How does a small protein grip a site that is part polar backbone and part greasy helix? On this NmrA-like family protein from the Rhizobium/Agrobacterium group, a strand offers hydrogen bonds beside helices that mix hydrophobic and charged side chains. A 90-residue minibinder has to accommodate both.

Target sequence: MTTTIIRPMIFMEMLLRPGFGLDEGRLVSLIRPDHSIQLIAVEDIGRFVAAVLADKSRFGGATLKIASDRLTGRELEVLLSEASGRPIRYERFPDGVLAANADLAHMAESLEGGPLAEQVDLELMREINPDLLTFRSWLAGSGGRSLDAALSASAS

Starting binder: MKYEIIKAFLKFINDEPELEVVSKDLDGTAIVLKEDDIGILAFQKKDGSLVIFSKKKGLNEIIIHFYDKPLTKEEIKKVVEKAKEEIKKR

Folding the sequences together gives this model.
Amino acid sequence: MTTTIIRPMIFMEMLLRPGFGLDEGRLVSLIRPDHSIQLIAVEDIGRFVAAVLADKSRFGGATLKIASDRLTGRELEVLLSEASGRPIRYERFPDGVLAANADLAHMAESLEGGPLAEQVDLELMREINPDLLTFRSWLAGSGGRSLDAALSASAS
Amino acid sequence: MKYEIIKAFLKFINDEPELEVVSKDLDGTAIVLKEDDIGILAFQKKDGSLVIFSKKKGLNEIIIHFYDKPLTKEEIKKVVEKAKEEIKKR
């Protein structure tokens, strides 16, 4: 028995879930607009899993941090607005809200300084997975369909 | 293993209805199991070797166990239970 641990960063699909404000033309987050966010498409998780399965001598006993892309909230705002054809603004929770809510403040610190903030080597990611998506290319495919569905669900 | 089955598994664990996942474009059989906040994806290849994926809701880890030799049904049940107990500790 051989064991490999994969640590995916923030799922691109999670950004399109209810509760992030997309239905109101916003993406509300705990991360500052100028700070980098490391994202992983679930499709790329499957590709990394396939690579691990194909090369147990390389990955056996290893822990592999994985991401598809790294973007700021300002870059996400631009790409989501382009893909949807309408304005979407990236917003951070106000400091007053974070100061008043210890659970949210703890989550914000964890996202900026914890395991999800540990920098992933994107050149290594492309070497392991030559078909690595960007957020832009994900939105051009299945991500765009998911974005359309998320925006349409608010109308019903 | 194709990414489609991993995609379905991750959606199943997080927020989608329970699915019986059937392998697609694979040379084996895949079964998805859920207990509380833990999901197990067991994939047996045609040569009888087994791969087990373990995921716990809220944990940013996917644990992969490889078994290169054929396992009996009873052995598969035992290693699935071991994987459940291991992910519970994390």

Every structure and effect here comes from a model's prediction and assessment of the interface, with nothing measured.

Initially, binder residues Ile62, Ile64 and Phe66, in strand 5, make backbone hydrogen bonds to target Ile6, Thr4 and Thr2. Each mutant carries binder replacements made in the current lead, the best design so far.

## Mutant 1: Changing charges

Q: What happens with Phe53His in strand 4, Glu61Lys and Ile62Glu in strand 5, and Asp68Glu in a loop?

A: The mutant ranks far lower, and the model cannot place it reliably. Glu61 originally forms a salt bridge with target Arg7, which lysine could repel, while histidine may suit target Val49 less than Phe53 does. No single replacement can be blamed.

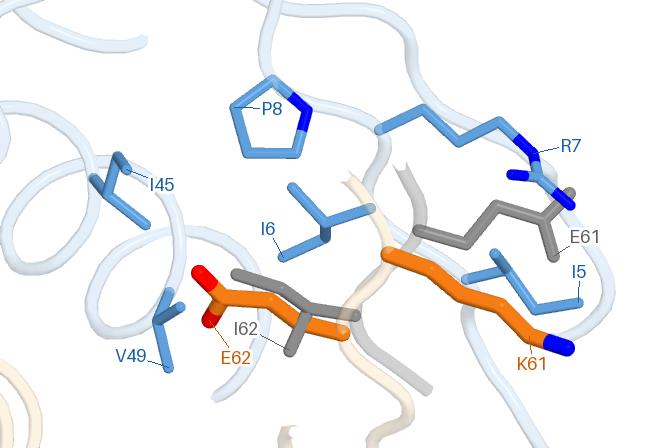
Ile62Glu and Glu61Lys near target Ile5, Ile6 and Arg7, with old side chains gray, new ones orange and target residues blue. In every panel, a dashed line is a polar contact in that particular model; the text follows the consensus of the predictions, so the two can differ.

## Mutant 2: Along strand 5

Q: How do Ile62Tyr, Ile63Gln, Ile64Gln and Phe66Met fare?

A: They are predicted to weaken binding greatly, leaving no dependable arrangement. In the current lead, Ile64 rests against target Ile6, and Phe66 against target Val52 and Leu53. Backbone pairing probably needs support from such hydrophobic contacts.

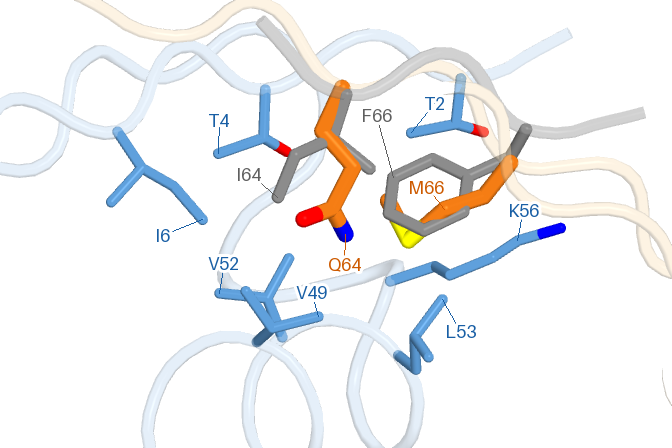
Phe66Met and Ile64Gln with target Ile6, Val52, Leu53 and Lys56.

## Mutant 3: One hydroxyl

Q: Does the loop replacement Tyr3Phe matter?

A: It is predicted to be harmless but brings no gain, so the current lead stays. Tyrosine touches target Glu43 and Gly46, whereas phenylalanine keeps only Gly46, suggesting the glutamate contact is dispensable.

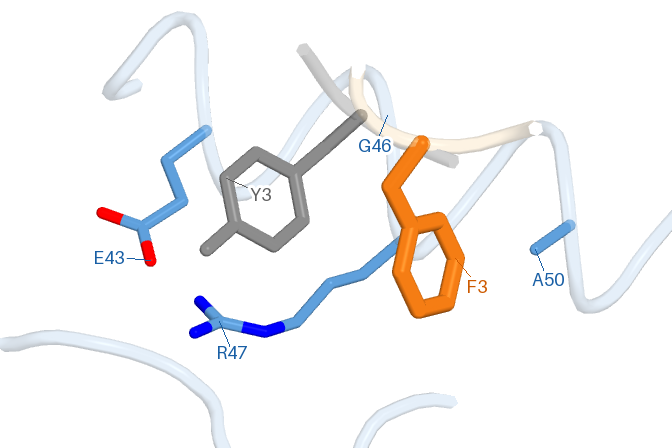
Tyr3Phe with target Glu43, Gly46, Arg47 and Ala50.

## Mutant 4: Loops and strands

Q: What about Tyr3Met, Glu16Gln, Phe53Leu and Ile63Ser?

A: This mutant ranks about level and is not kept. Met3 lies against target Gly46 and Arg47, while the smaller Leu53 only grazes target Val49. New contacts may compensate: Asn60 hydrogen-bonds to the backbone of target Pro8, and Ile64 reaches target Val52.

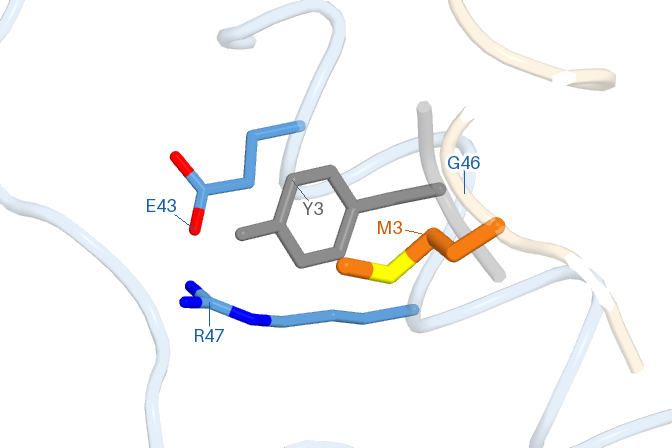
Tyr3Met with target Glu43, Gly46 and Arg47.

## Mutant 5: Lysine to arginine

Q: What does Lys7Arg do in strand 1?

A: It is computed to be neutral and is left behind. Arginine keeps lysine's contact with target Val42 and adds a salt bridge to target Glu43. Water competes for charged groups, which may explain why the pair earns so little.

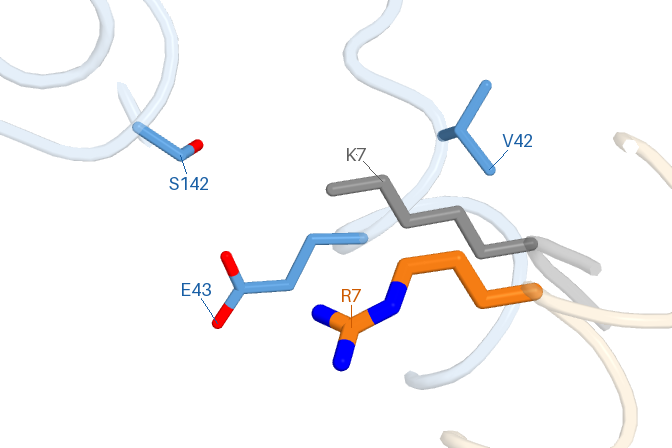
Lys7Arg with target Val42, Glu43 and Ser142.

## Mutant 6: Position 90

Q: How does Arg90Gln, at the binder's C-terminus, compare?

A: It ranks lower. Arginine merely brushes target Ile5, and glutamine has no lasting contact, so the contacts hardly explain the drop.

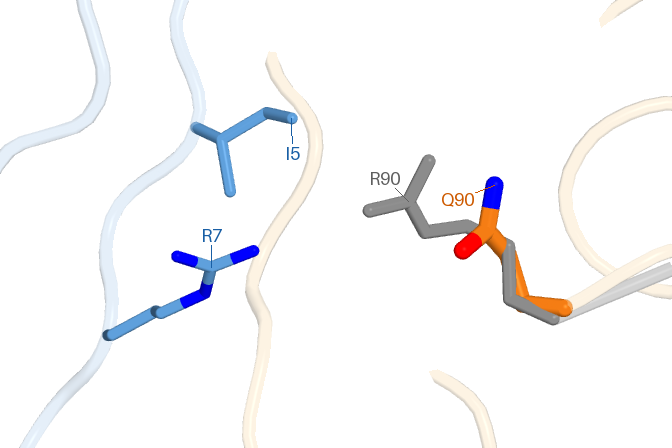
Arg90Gln with target Ile5 and Arg7.

## Mutant 7: A loop amide

Q: What follows from Lys57Asn?

A: It is predicted to strengthen binding and becomes the current lead. Lysine has no regular partner, but the shorter, neutral asparagine settles against target His106. Binder Met1, Lys45 and Leu59 also gain contacts with target Ala50, Leu53 and Leu116, respectively. Others disappear, including Asp68's salt bridge to target Lys56, so the benefit may reflect wider adjustment.

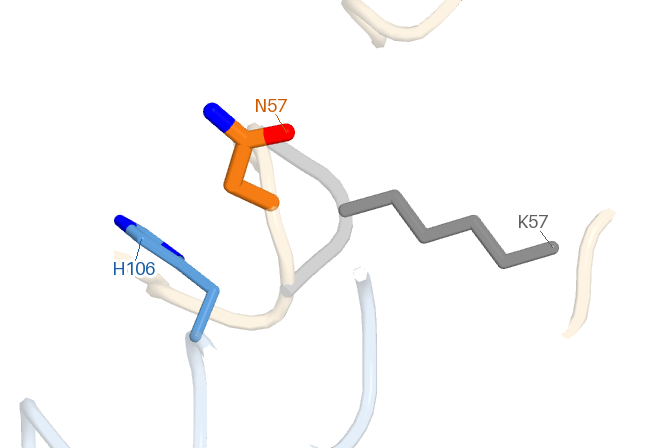
Lys57Asn with target His106, the old binder overlaid on the new pose.

## Mutant 8: Rearranging aromatics

Q: What comes of Ile6Phe, Phe9Lys, Ser49Gly and Phe66Asn?

A: The combination is computed to be strongly unfavorable, and the binder shifts. Asn66 keeps the backbone bond but loses the ring's packing against target Thr2 and Val52. In strand 1, Phe6 lacks isoleucine's contact with target Gly46. Either loss could contribute.

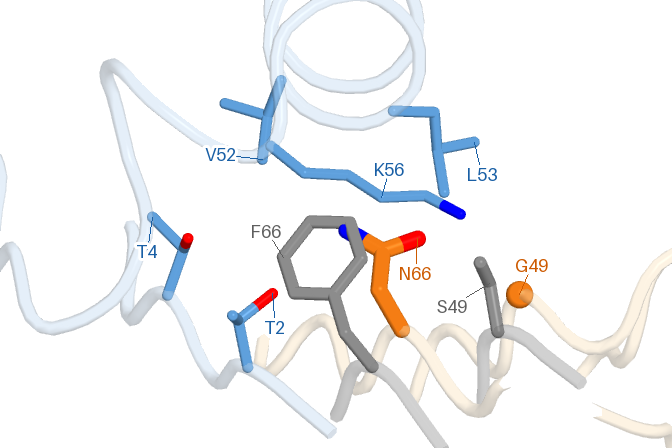
Phe66Asn and Ser49Gly with target Thr2, Val52, Leu53 and Lys56.

## Mutant 9: Acids and a methionine

Q: How do Phe9Glu and Glu16Asp in loops combine with Leu59Ile and Asn60Met in strand 5?

A: They are predicted to be helpful, and all four join Lys57Asn in the current lead. Asn60 touches target Pro8 and Phe11, while Met60 meets Phe11 and Ile45, a plausible home for a flexible, nonpolar chain. Position 59 loses target Leu116, and positions 9 and 16 still have no consistent partner.

The binder also repositions, bringing Glu18 in helix 2 against target Phe11 and Val42, and Val21 against that same valine. The credit belongs to the set.

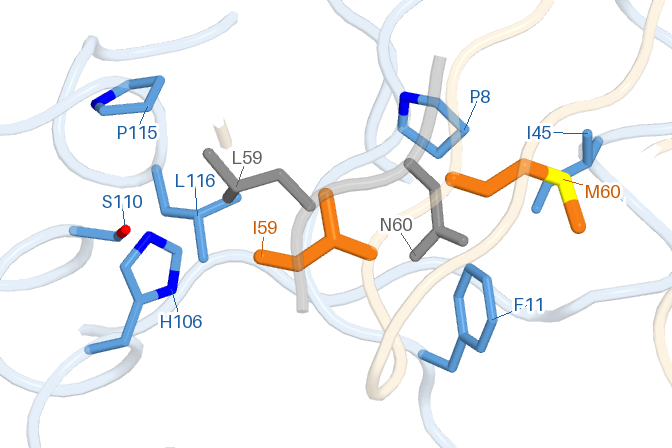
Asn60Met and Leu59Ile with target Pro8, Phe11, Ile45 and Leu116.

## Mutant 10: Size and polarity

Q: What is the effect of Val22Ala, Ile59Val, Met60Asn and Ile64Glu?

A: Predicted binding weakens sharply, with no trustworthy placement. Before the change, Val22 in helix 2 contacts target Val42 and Ile45, and Ile64 contacts target Val52 and Leu53. Burying glutamate beside that latter pair is probably costly, though its effect is not isolated.

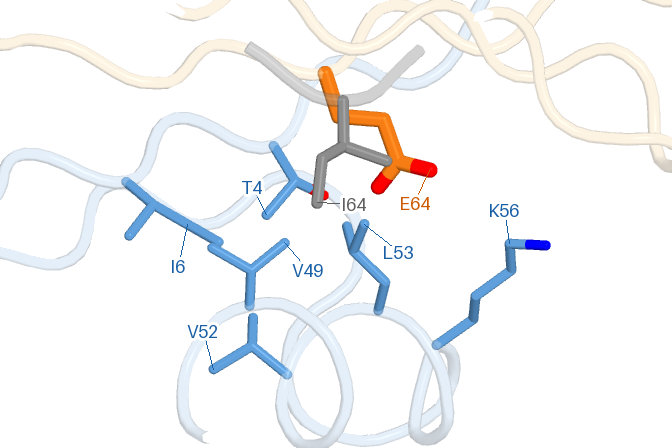
Ile64Glu with target Thr4, Val49, Val52 and Leu53.

## Mutant 11: Threonine at 66

Q: How does Phe66Thr fare alone?

A: It is predicted to be harmful. Threonine retains the backbone bond to target Thr2 and contact with Lys56, but loses packing against target Thr2, Val52 and Leu53. New polar links from binder Asp47 and Ser49 to target Lys56 apparently cannot replace the ring's reach.

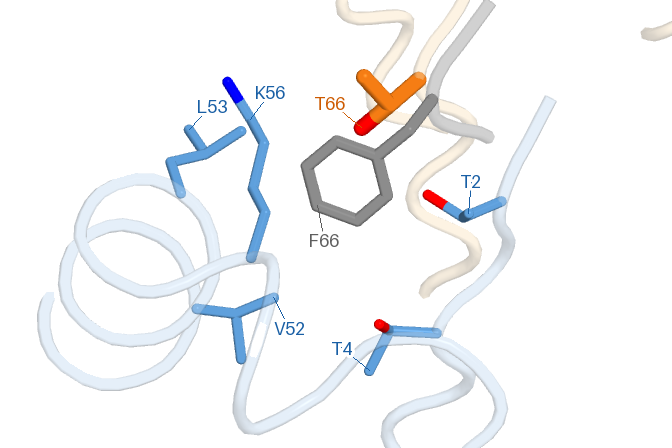
Phe66Thr with target Thr2, Val52, Leu53 and Lys56.

## Mutant 12: Strand 3

Q: What does Lys45Ile change?

A: The mutant ranks lower. Both side chains touch target Leu53, but the binder moves, pulling Glu18 off target Phe11 and Val42, and Val21 off Val42. A locally sensible hydrophobic replacement seems to cost contacts elsewhere.

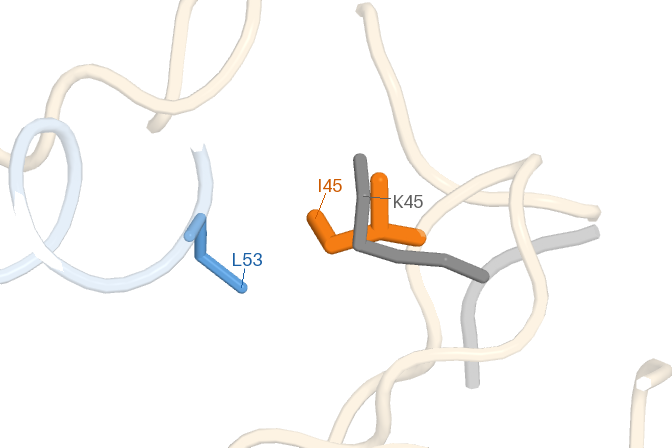
Lys45Ile with target Leu53.

## Mutant 13: Helix, strand and tail

Q: Where do Glu18Ala, Met60Arg, Ile62Met and Arg90Met leave the design?

A: It ranks much lower. In the shifted complex, Ala18 loses target Phe11 and Val42, Arg60 loses target Ile45, and Met62 trades target Val49 for Ile45. Met90 removes a like charge near target Arg7 but forfeits a backbone hydrogen bond with target His106. The damage may be cumulative.

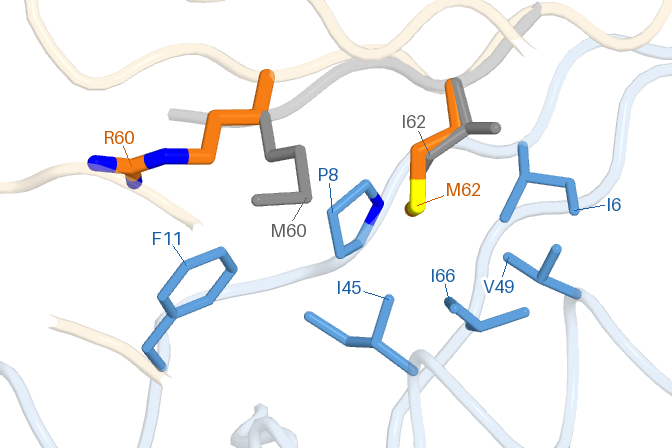
Ile62Met and Met60Arg with target Pro8, Phe11, Ile45 and Val49.

## Mutant 14: A ring at 64

Q: What happens with Ile64Tyr alone?

A: It is computed to be highly unfavorable, and no convincing complex emerges. Isoleucine fits against target Val52 and Leu53 while its backbone pairs with target Thr4. Tyrosine is probably too bulky or too polar for that space.

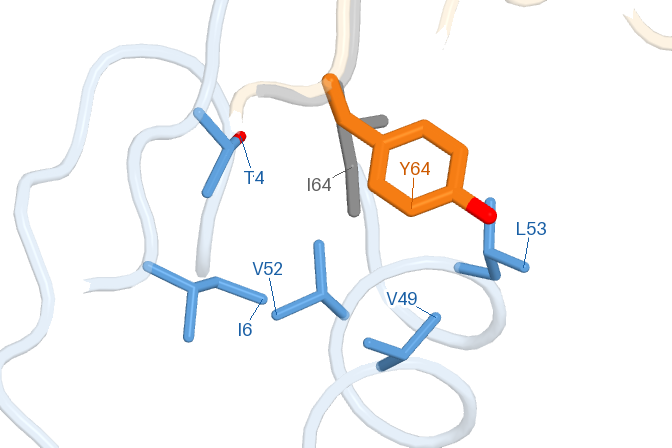
Ile64Tyr with target Thr4, Ile6, Val52 and Leu53.

## Mutant 15: Branched side chains

Q: How does Phe66Thr do alongside Ile6Leu, Glu18Leu and Val21Ile?

A: The set is predicted to be very harmful. Thr66 again misses target Val52 and Leu53. As the binder shifts, Leu18 loses contact, Ile21 only skims target Ile45, and Val22 leaves target Val42 and Ile45. Disengaging helix 2 probably compounds the loss of the ring.

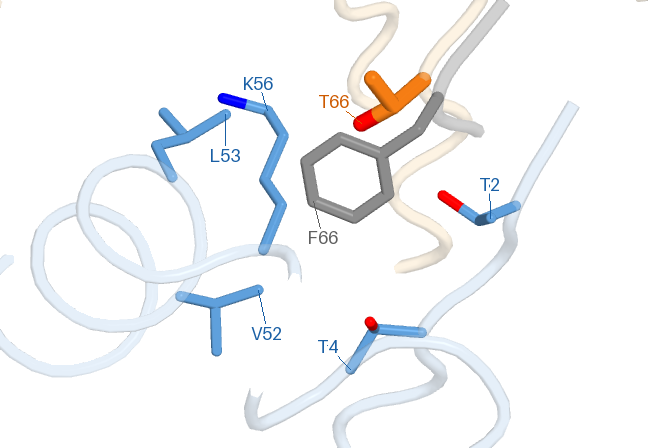
Phe66Thr with target Thr2, Thr4, Val52, Leu53 and Lys56.

## Mutant 16: Aliphatic replacements

Q: What results from Ile59Val, Glu61Ile, Ile64Leu and Tyr67Leu?

A: They are predicted to weaken binding. Leu64 preserves isoleucine's contacts and adds target Ile6, while loop residue Leu67 still touches target Met1. Losing Glu61's salt bridge to target Arg7 is a plausible but unproven cause.

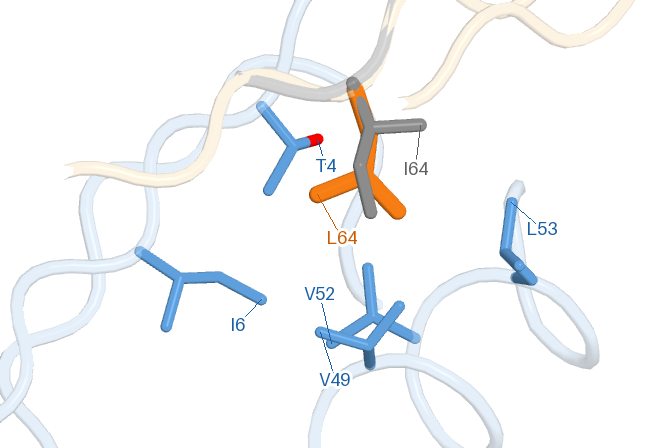
Ile64Leu with target Thr4, Ile6, Val52 and Leu53.

## Mutant 17: A ring at 62

Q: How does Ile62Trp compare?

A: It ranks far lower. Tryptophan keeps the backbone bond and contacts with target Pro8 and Val49, but its packing moves from target Ile6 to Ile45. Glu18 loses target Phe11, and Val21 loses target Val42 and Glu43, suggesting that the large ring disturbs helix 2.

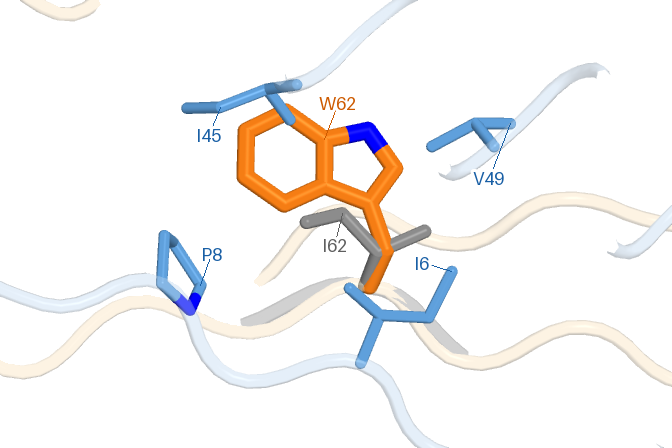
Ile62Trp with target Ile6, Pro8, Ile45 and Val49.

## What this target wants

The overall best is mutant 9, which ranks far higher than the start and carries Phe9Glu, Glu16Asp, Lys57Asn, Leu59Ile and Asn60Met.

Final binder: MKYEIIKAELKFINDDPELEVVSKDLDGTAIVLKEDDIGILAFQKKDGSLVIFSKKNGIMEIIIHFYDKPLTKEEIKKVVEKAKEEIKKR

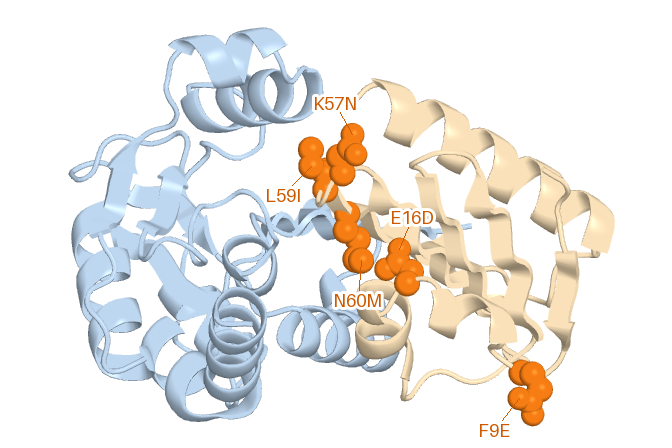
The final complex, with the target pale blue, the binder pale orange and side chains that differ from the start as orange spheres.

The predictions favor a binder strand paired with target Thr2, Thr4 and Ile6, supported by well-fitted hydrophobic side chains. On the binder, that means isoleucine at 62 and 64, where large rings fare badly, and phenylalanine at 66, where threonine falls short.

The confidently modelled final interface also places Met60 and helix residues Glu18, Val21 and Val22 over target Phe11, Val42 and Ile45, and pairs Glu61 with target Arg7. Support for these choices comes from combined replacements. Single replacements favor asparagine at 57 and keeping Lys45 and Arg90.

The predictions argue against polar replacements at the strand's hydrophobic positions and against changes that dislodge helix 2. An extra salt bridge or a greasier side chain does not by itself improve predicted binding.